# Fitting a minibinder to a Paenibacillus signalling protein

How can a small protein cover exposed hydrophobic side chains when charged groups lie among them? Burying a nonpolar surface is usually favorable, but taking water away from a charge is costly unless a partner replaces it. The target, a predicted signal transduction protein from Paenibacillus, poses this problem on a largely helical surface.

Target sequence: MRAISQGANDVGDMIYSLASMFRHMVKDKTTITLHEEIENCRRYLELTRIRYRDKLQYSIDMDERLGGYNIMKLSVQPVIENYLVHGLGLDRTDNHIAIEVESDQGNLVIRVADNGNGIDPERLQKIQQELRQPSMQEHGSLGLKNVHERLRIWYGDGYGITVESVSTVGTTVTIRVPLH

The starting binder, 71 residues with three helices: ELEDIFAEFDNDDDDGNDDEKFLKFLSKLNQPLKRQAERAAGREPTFESVQARFDYFRFRRLLRLLERFRQ

In silico complex, binder last:
């Protein structure tokens, strides 16, 4: 019973999980199955819920027939990480993040939607402009530019992420890659 | 280089203070990852240069998450 009897050890569990995540940086393998990527996201969200319990809920809705397709490793998890750093409200009891996975015209489409504070329109426009540029510069994109460029370089122009957000309502990050 | 740092962390059997072990590990990662990202900055994107910047920004984000959870 880690969530209740080990509250003081939540930081230790998080440290262990972060060490495991850093190990992925040195692995040779660049792609994994979609099932594996989504399960890594689920494990990460469950670790976070040890700390936040009822204050954070999540949902994952995936057509299981898609689980065997390949995706570049760490295409979805950094978006979850951004939410946990920037979107999760520590004084709220209704935090929610949803992962929805579907296919559309030969593409894998993954939407990560949260109910956080959203992004103000001026900043959102700057983020969207940065994502359209093939620049390595990242100013206020919450780390999303690097995720986008990694996907674009690997899969080609037309793939990567887009961001939609409404202040005080939430943010949706959409990841598009080809099915293969 | 980074492989050596990870190998050192994996081989350390000290169970007595996991927070100190992890913080020491993080302190060893910051400069190599930062140097890789800086060498990549301003260059035409290749997979390797994008990966170097991705690694560093992800590392920084995970540090912020850890601080948030510790407080």
């Amino acid at each position: 019973m880690r969530a209740i009897s080990q509250g003081a050890n939540d930081v230790g569990d998080m440290i262990y999980s972060l060490a495991s995540m850093f190990r992925h940086m040195v692995k040779d393998k660049t792609t994994i199955t979609l099932h594996e990527e989504i399960e890594n996201c689920r494990r990460y969200l469950e670790l976070t819920r040890i700390r936040y319990r009822d204050k954070l809920q999540y949902s994952i809705d995936m057509d299981e027939r898609l689980g065997g397709y390949n995706i570049m490793k760490l295409s979805v998890q950094p978006v979850i990480e951004n939410y946990l750093v920037h979107g999760l409200g520590l004084d709220r009891t209704d935090n929610h993040i949803a992962i929805e996975v579907e296919s559309d015209q030969g593409n894998l489409v993954i939407r990560v939607a949260d109910n956080g504070n959203g992004i103000d329109p001026e900043r959102l426009q700057k983020i969207q402009q940065e994502l359209r540029q093939p620049s390595m510069q990242e100013h206020g994109s919450l780390g999303l530019k690097n995720v986008h460029e990694r996907l674009r370089i690997w899969y080609g122009d037309g793939y990567g992420i887009t961001v939609e957000s409404v202040s005080t309502v939430g943010t949706t990050v959409t990841i598009r890659v080809p099915l293969h | 280089e980074l492989e050596d740092i990870f190998a050192e962390f994996d081989n350390d059997d000290d169970d007595g203070n996991d927070d100190e072990k992890f913080l020491k590990f993080l302190s060893k990662l910051n400069q190599p990852l930062k140097r890789q990202a800086e060498r990549a900055a301003g260059r035409e994107p290749t997979f390797e240069s994008v990966q170097a910047r991705f690694d560093y920004f992800r590392f920084r984000r995970l540090l912020r998450l850890l601080e948030r959870f510790r407080q």

Every structure and binding outcome here is computed, and none is measured. Each candidate is made from, and compared with, the best design so far, called the template. Edited residues always belong to the binder.

## 1. F6Y/F57I

Binder Phe6, in helix 1, lies against target Phe22, Arg23 and Val26, while Phe57 in binder helix 3 touches target Asn146. What happens when the first gains a hydroxyl and the second becomes isoleucine?

Prediction: Predicted binding is reduced, and the template stays. Tyr6 keeps only target Val26, while Ile57 still meets target Asn146. The hydroxyl may suit this mostly nonpolar patch poorly, though either edit could be responsible.

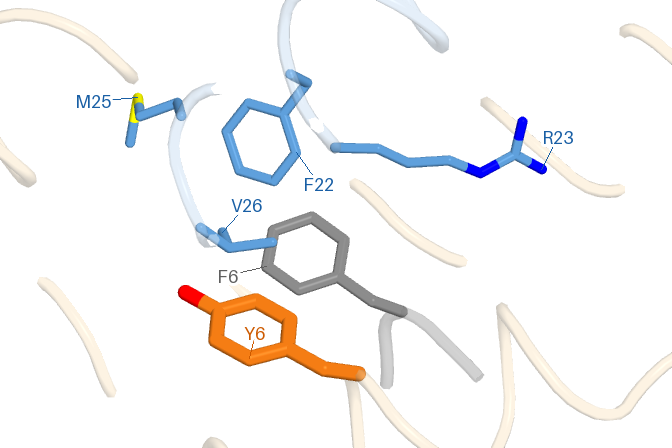
F6Y beside target Phe22, Arg23 and Val26, with the old side chain gray, the new one orange and target residues blue. Throughout, dashed lines are the polar contacts of just the one model drawn; only those that persist from model to model count as bonds in the text.

## 2. K24R/R68A

Binder Lys24, in helix 2, has no steady target contact. Arg68, in binder helix 3, hydrogen-bonds to the target backbone at Leu84, Val85 and Leu88. How do a conservative swap and a truncation fare together?

Prediction: The pair is expected to reduce affinity and is dropped. Ala68 loses those bonds, although its backbone bonds to target Arg51. Binder Arg61 also loses its salt bridge to target Glu81, so the cost may come from a wider shift in the interface.

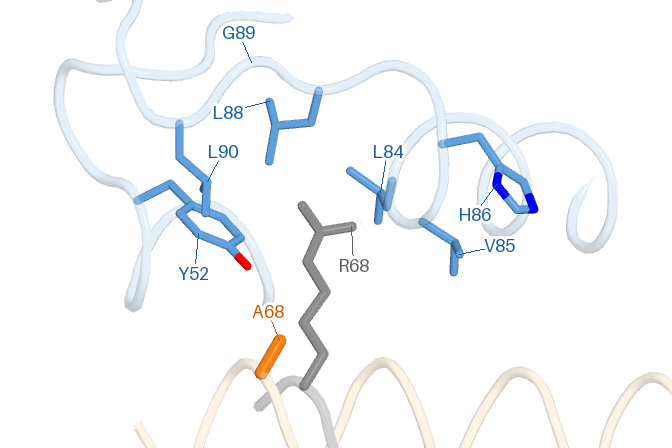
R68A near target Leu84, Val85 and Leu88.

## 3. R58K/F69L

In helix 3, Arg58 forms a salt bridge with target Glu81 and bonds to the backbone of target Met21. Binder Phe69 rests on target Met14, Thr48 and Tyr52. What do smaller side chains of similar character do?

Prediction: Predicted affinity decreases, so neither edit is kept. Lys58 retains the salt bridge without the backbone bond, and Leu69 reaches only target Met14. Both losses could contribute.

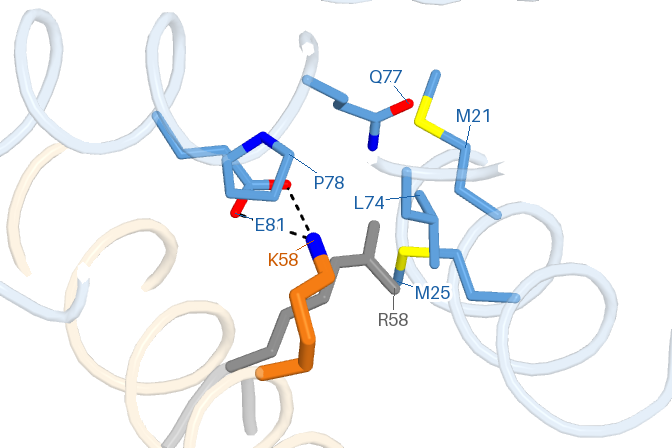
R58K among target Met21, Met25, Leu74 and Glu81.

## 4. F6L/L29I

Binder Phe6 and Leu29, the latter in helix 2, both lean on target Phe22. Does their shape matter if both stay hydrophobic?

Prediction: Predicted binding is essentially unchanged, and the template stays. Both replacements touch target Phe22, and Leu6 also keeps target Val26. This patch appears to accept more than one nonpolar shape.

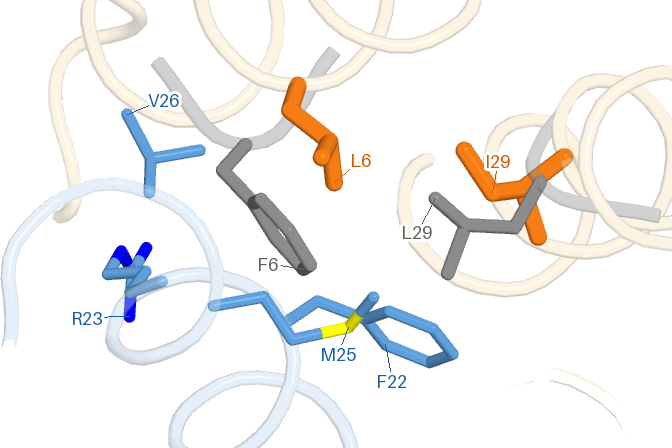
F6L/L29I beside target Phe22 and Val26.

## 5. P45A/R61E

Binder Pro45, in a loop, touches target Met136 and Ile153. Arg61 in helix 3 lies along target Pro78, Asn82 and Val85 and pairs with target Glu81. What follows from trimming the proline and reversing the charge?

Prediction: These edits are predicted to weaken binding and are discarded. Glu61 trades the arginine's contacts for a hydrogen bond to target His86, and Ala45 keeps only target Met136. The missing salt bridge is a plausible cause, though it is not isolated.

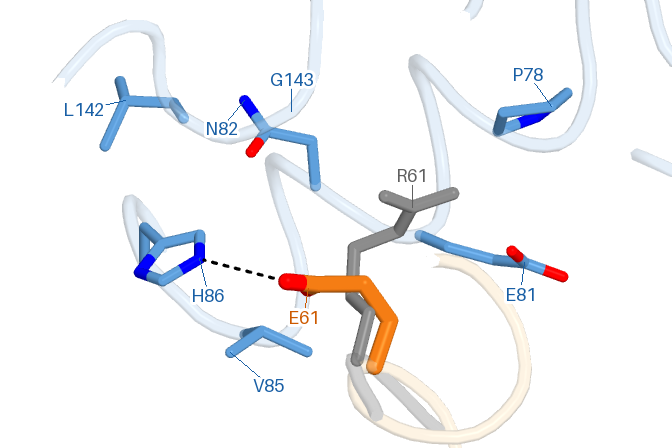
R61E near target Glu81, Val85 and His86.

## 6. D55L/R58E

In helix 3, Asp55 sits against target Met25, while binder Arg58 touches target Leu74 and pairs with target Glu81. What if the first turns hydrophobic and the second acidic?

Prediction: Predicted binding is improved, and this candidate becomes the template. Leu55 still meets target Met25, plausibly a better match for methionine than a carboxylate is. Glu58 touches target Pro78 but sits near the like charge of target Glu81, so its contacts do not readily explain the gain. Binder helix 2 also picks up contacts with target Ile15, Tyr16 and Ala19. Neither edit can be credited alone.

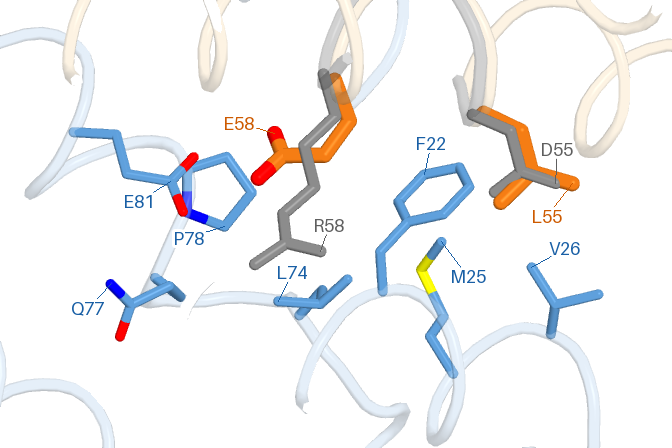
D55L/R58E with target Met25, Pro78 and Glu81.

## 7. E58R/F69L

Binder Glu58 lies by target Pro78, and Phe69 now nestles among target Asp10, Val11, Met14, Leu47, Thr48 and Arg51. How does restoring the arginine combine with replacing the ring?

Prediction: Predicted affinity decreases sharply, and the template stays. No reliable binding arrangement emerges, so there are no new contacts to interpret. F69L is shared with candidate 3, which casts suspicion on it, but position 58 changes both times.

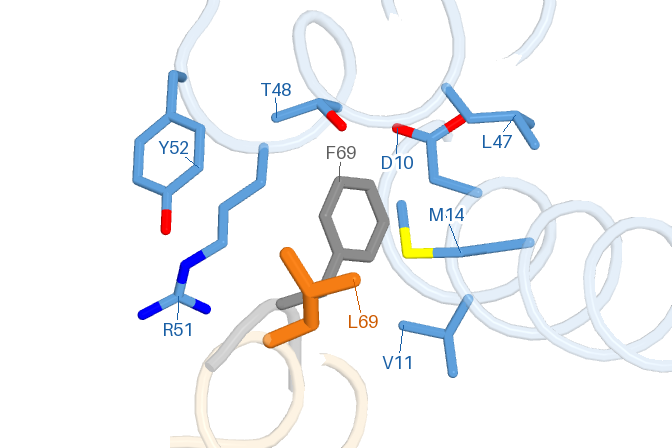
F69L with target Val11, Met14, Leu47 and Arg51.

## 8. V50D/Q71F

Val50 in binder helix 3 fits against target Glu149, Arg150 and Ile153. The binder's terminal Gln71 only grazes target Arg51. What do an acid and an aromatic ring do at these positions?

Prediction: They are expected to reduce affinity greatly and are dropped. The binder cannot be placed with confidence. Burying aspartate beside target Ile153 and Glu149 is a likely penalty, although Phe71 may contribute.

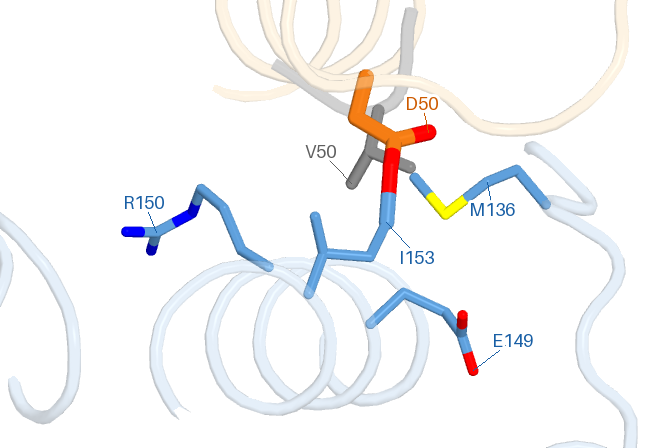
V50D near target Glu149, Arg150 and Ile153.

## 9. P45L/R68K

Binder Pro45 now just brushes target Arg152 and Ile153, while Arg68 still bonds to the target backbone at Leu84, Val85 and Leu88. How do leucine and lysine compare?

Prediction: Predicted binding stays about level, and the template is retained. Leu45 reaches target Pro134, Ser135 and Met136 with no evident benefit. Lys68 preserves the backbone bonds, suggesting that its amine can stand in as a donor.

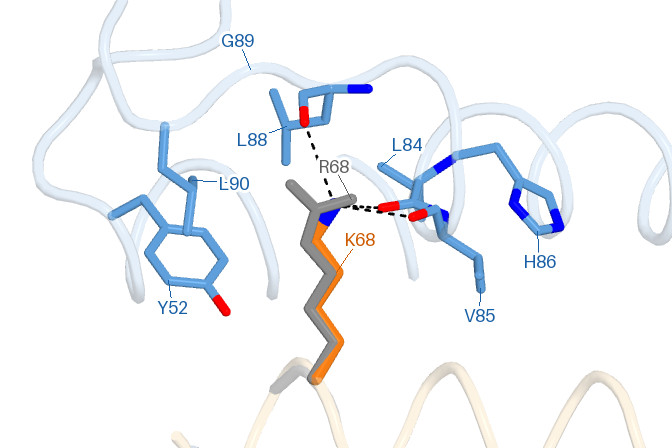
R68K beside target Leu84, Val85 and Leu88.

## 10. F47Y/E58D

Phe47 in binder helix 3 sits against target Met72, Ile153 and Trp154, and binder Glu58 touches target Pro78. What comes of adding a hydroxyl to one and shortening the other?

Prediction: The pair is predicted to weaken binding severely and is not kept. No dependable complex results. The hydroxyl may be stranded in a nonpolar pocket, or aspartate, a poorer helix former, may place its charge badly.

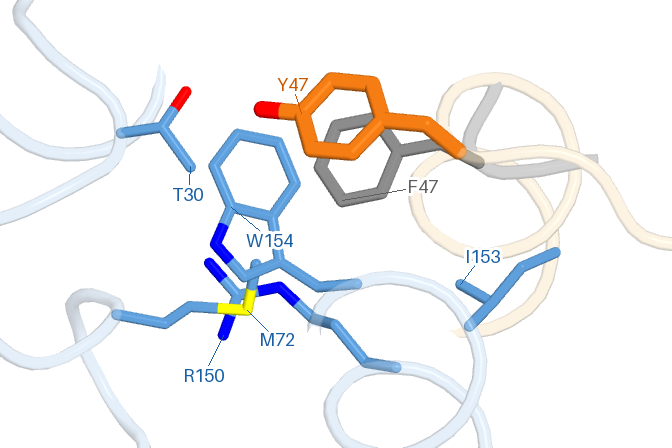
F47Y, laid onto the template's pose, with target Met72, Ile153 and Trp154.

## 11. F57A/R68A

Binder Phe57 touches target Glu138 and Asn146, and Arg68 both bonds to and lies against target Val85 and Leu88. What happens when both shrink to alanine?

Prediction: Predicted affinity hardly moves, and the template stays. Ala57 only skims target Asn146, as Ala68 does target Tyr52. Neither large side chain seems essential here, so the loss in candidate 2 may reflect its other edit or its earlier template.

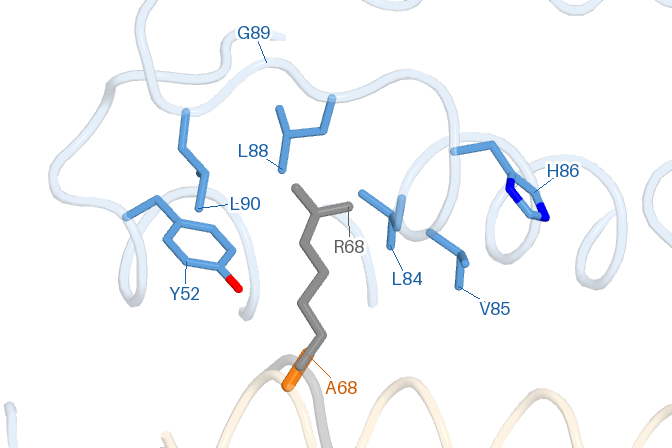
R68A near target Tyr52, Val85 and Leu88.

## 12. L55F/F69L

Binder Leu55 covers target Met25, while Phe69 occupies the pocket around target Val11, Met14 and Leu47. What if they exchange side chains?

Prediction: Predicted binding is reduced, and the exchange is dropped. Phe55 still meets target Met25. Leu69 touches target Met14, Arg51 and Tyr52 but loses target Asp10, Val11, Leu47 and Thr48. Leucine probably underfills this pocket, consistent with candidates 3 and 7, though none tests it alone.

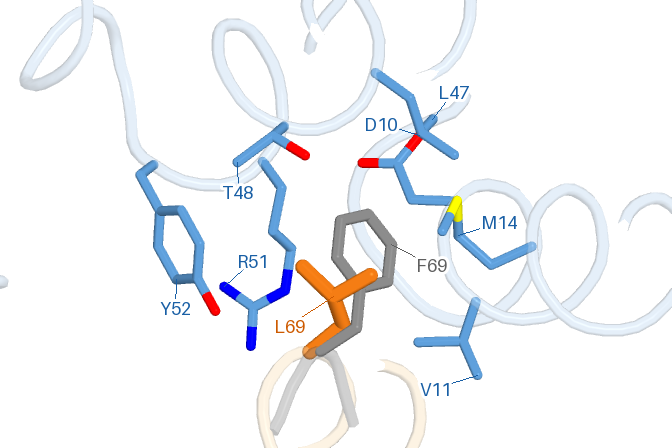
F69L among target Met14, Leu47, Arg51 and Tyr52.

## 13. P45M/R53Y

Binder Pro45 lightly touches target Arg152 and Ile153, and Arg53 in helix 3 makes only glancing contact with target Met136, Glu138 and Asn146. What do methionine and tyrosine change?

Prediction: Predicted binding is roughly unchanged, so the template stands. Met45 spreads over target Pro134, Ser135, Met136 and Glu149, and Tyr53 meets target Met136. As in candidate 9, extra contact with this stretch seems to add little.

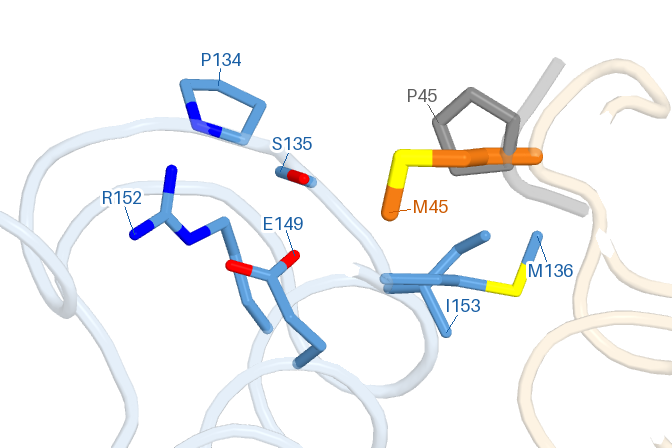
P45M beside target Pro134, Ser135, Met136 and Glu149.

## 14. L2Y/L66F

Leu2 in binder helix 1 has no consistent target partner, whereas Leu66 in helix 3 rests on target Met14, Ile15 and Leu18. How do aromatic replacements fare?

Prediction: They are expected to enhance affinity, and both enter the template. Tyr2 reaches target Val26, and Phe66 keeps the leucine's partners. Binder Phe22 also gains target Leu18, and binder Leu26 gains target Phe22. Fuller hydrophobic coverage may explain the joint effect.

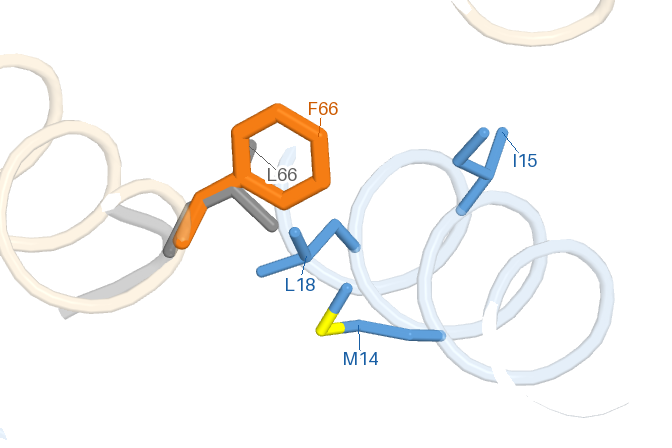
L66F against target Met14, Ile15 and Leu18.

## 15. D19E/Q51N

Asp19 in binder helix 2 scarcely reaches target Val11 and Ile15. Gln51 in helix 3 hydrogen-bonds to target Arg150. What if the first grows by a methylene and the second loses one?

Prediction: Predicted affinity increases, and both edits are carried forward. Glu19 settles against target Val11, while Asn51 keeps the hydrogen bond. Binder Arg61 also gains a bond to target Asn146. Glutamate's reach may help, but these small changes do not establish a cause.

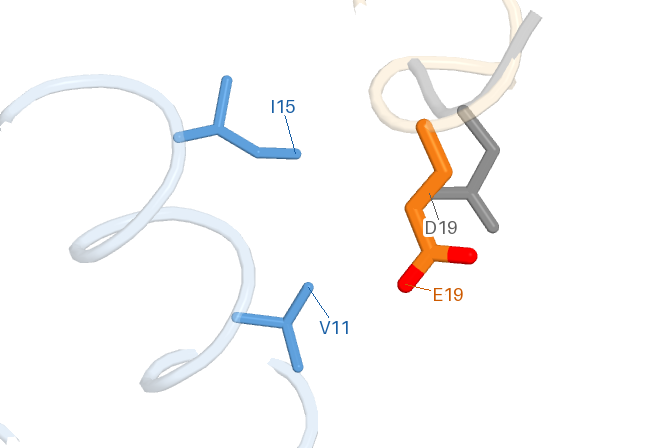
D19E beside target Val11 and Ile15.

## What this target wants from a binder

The best design is candidate 15, carrying L2Y/D19E/Q51N/D55L/R58E/L66F. Its predicted binding is greatly improved over the start, and its interface is modelled with confidence.

Final sequence: EYEDIFAEFDNDDDDGNDEEKFLKFLSKLNQPLKRQAERAAGREPTFESVNARFLYFEFRRLLRLFERFRQ

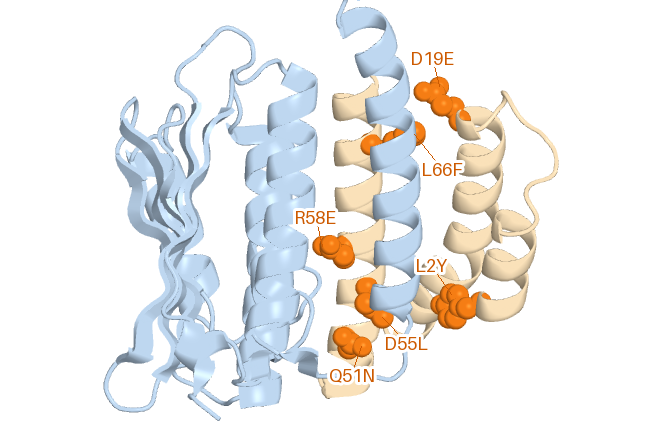
The final complex, with the target pale blue, the binder pale orange and side chains that differ from the start as orange spheres.

The predictions favor a long hydrophobic face on binder helix 3. Phe47 and Val50 cover the area around target Ile153, the unedited Phe54 sits by target Leu74 and Pro78, and Leu55 meets target Met25. Further along the binder, Leu62 and Phe66 cover target Leu18, Leu65 meets target Val85, and Phe69 fills the pocket by target Met14. Helices 1 and 2 add aromatic and aliphatic cover for target Phe22 and Val26.

Among polar binder residues, the favored design has Arg61 opposite target Glu81, Asp10 opposite target Arg23, an amide at 51 for target Arg150, and glutamates at 19 and 58. Glu58 is supported only together with Leu55. Binder positions 45, 53, 57 and 68 appear tolerant once that pair is present.

The predictions argue against hydroxyls on the rings at binder positions 6 and 47, acids at 50 and 61, and leucine at 69. Each of these cautions is inferred from paired edits, so the partner edit may share the blame.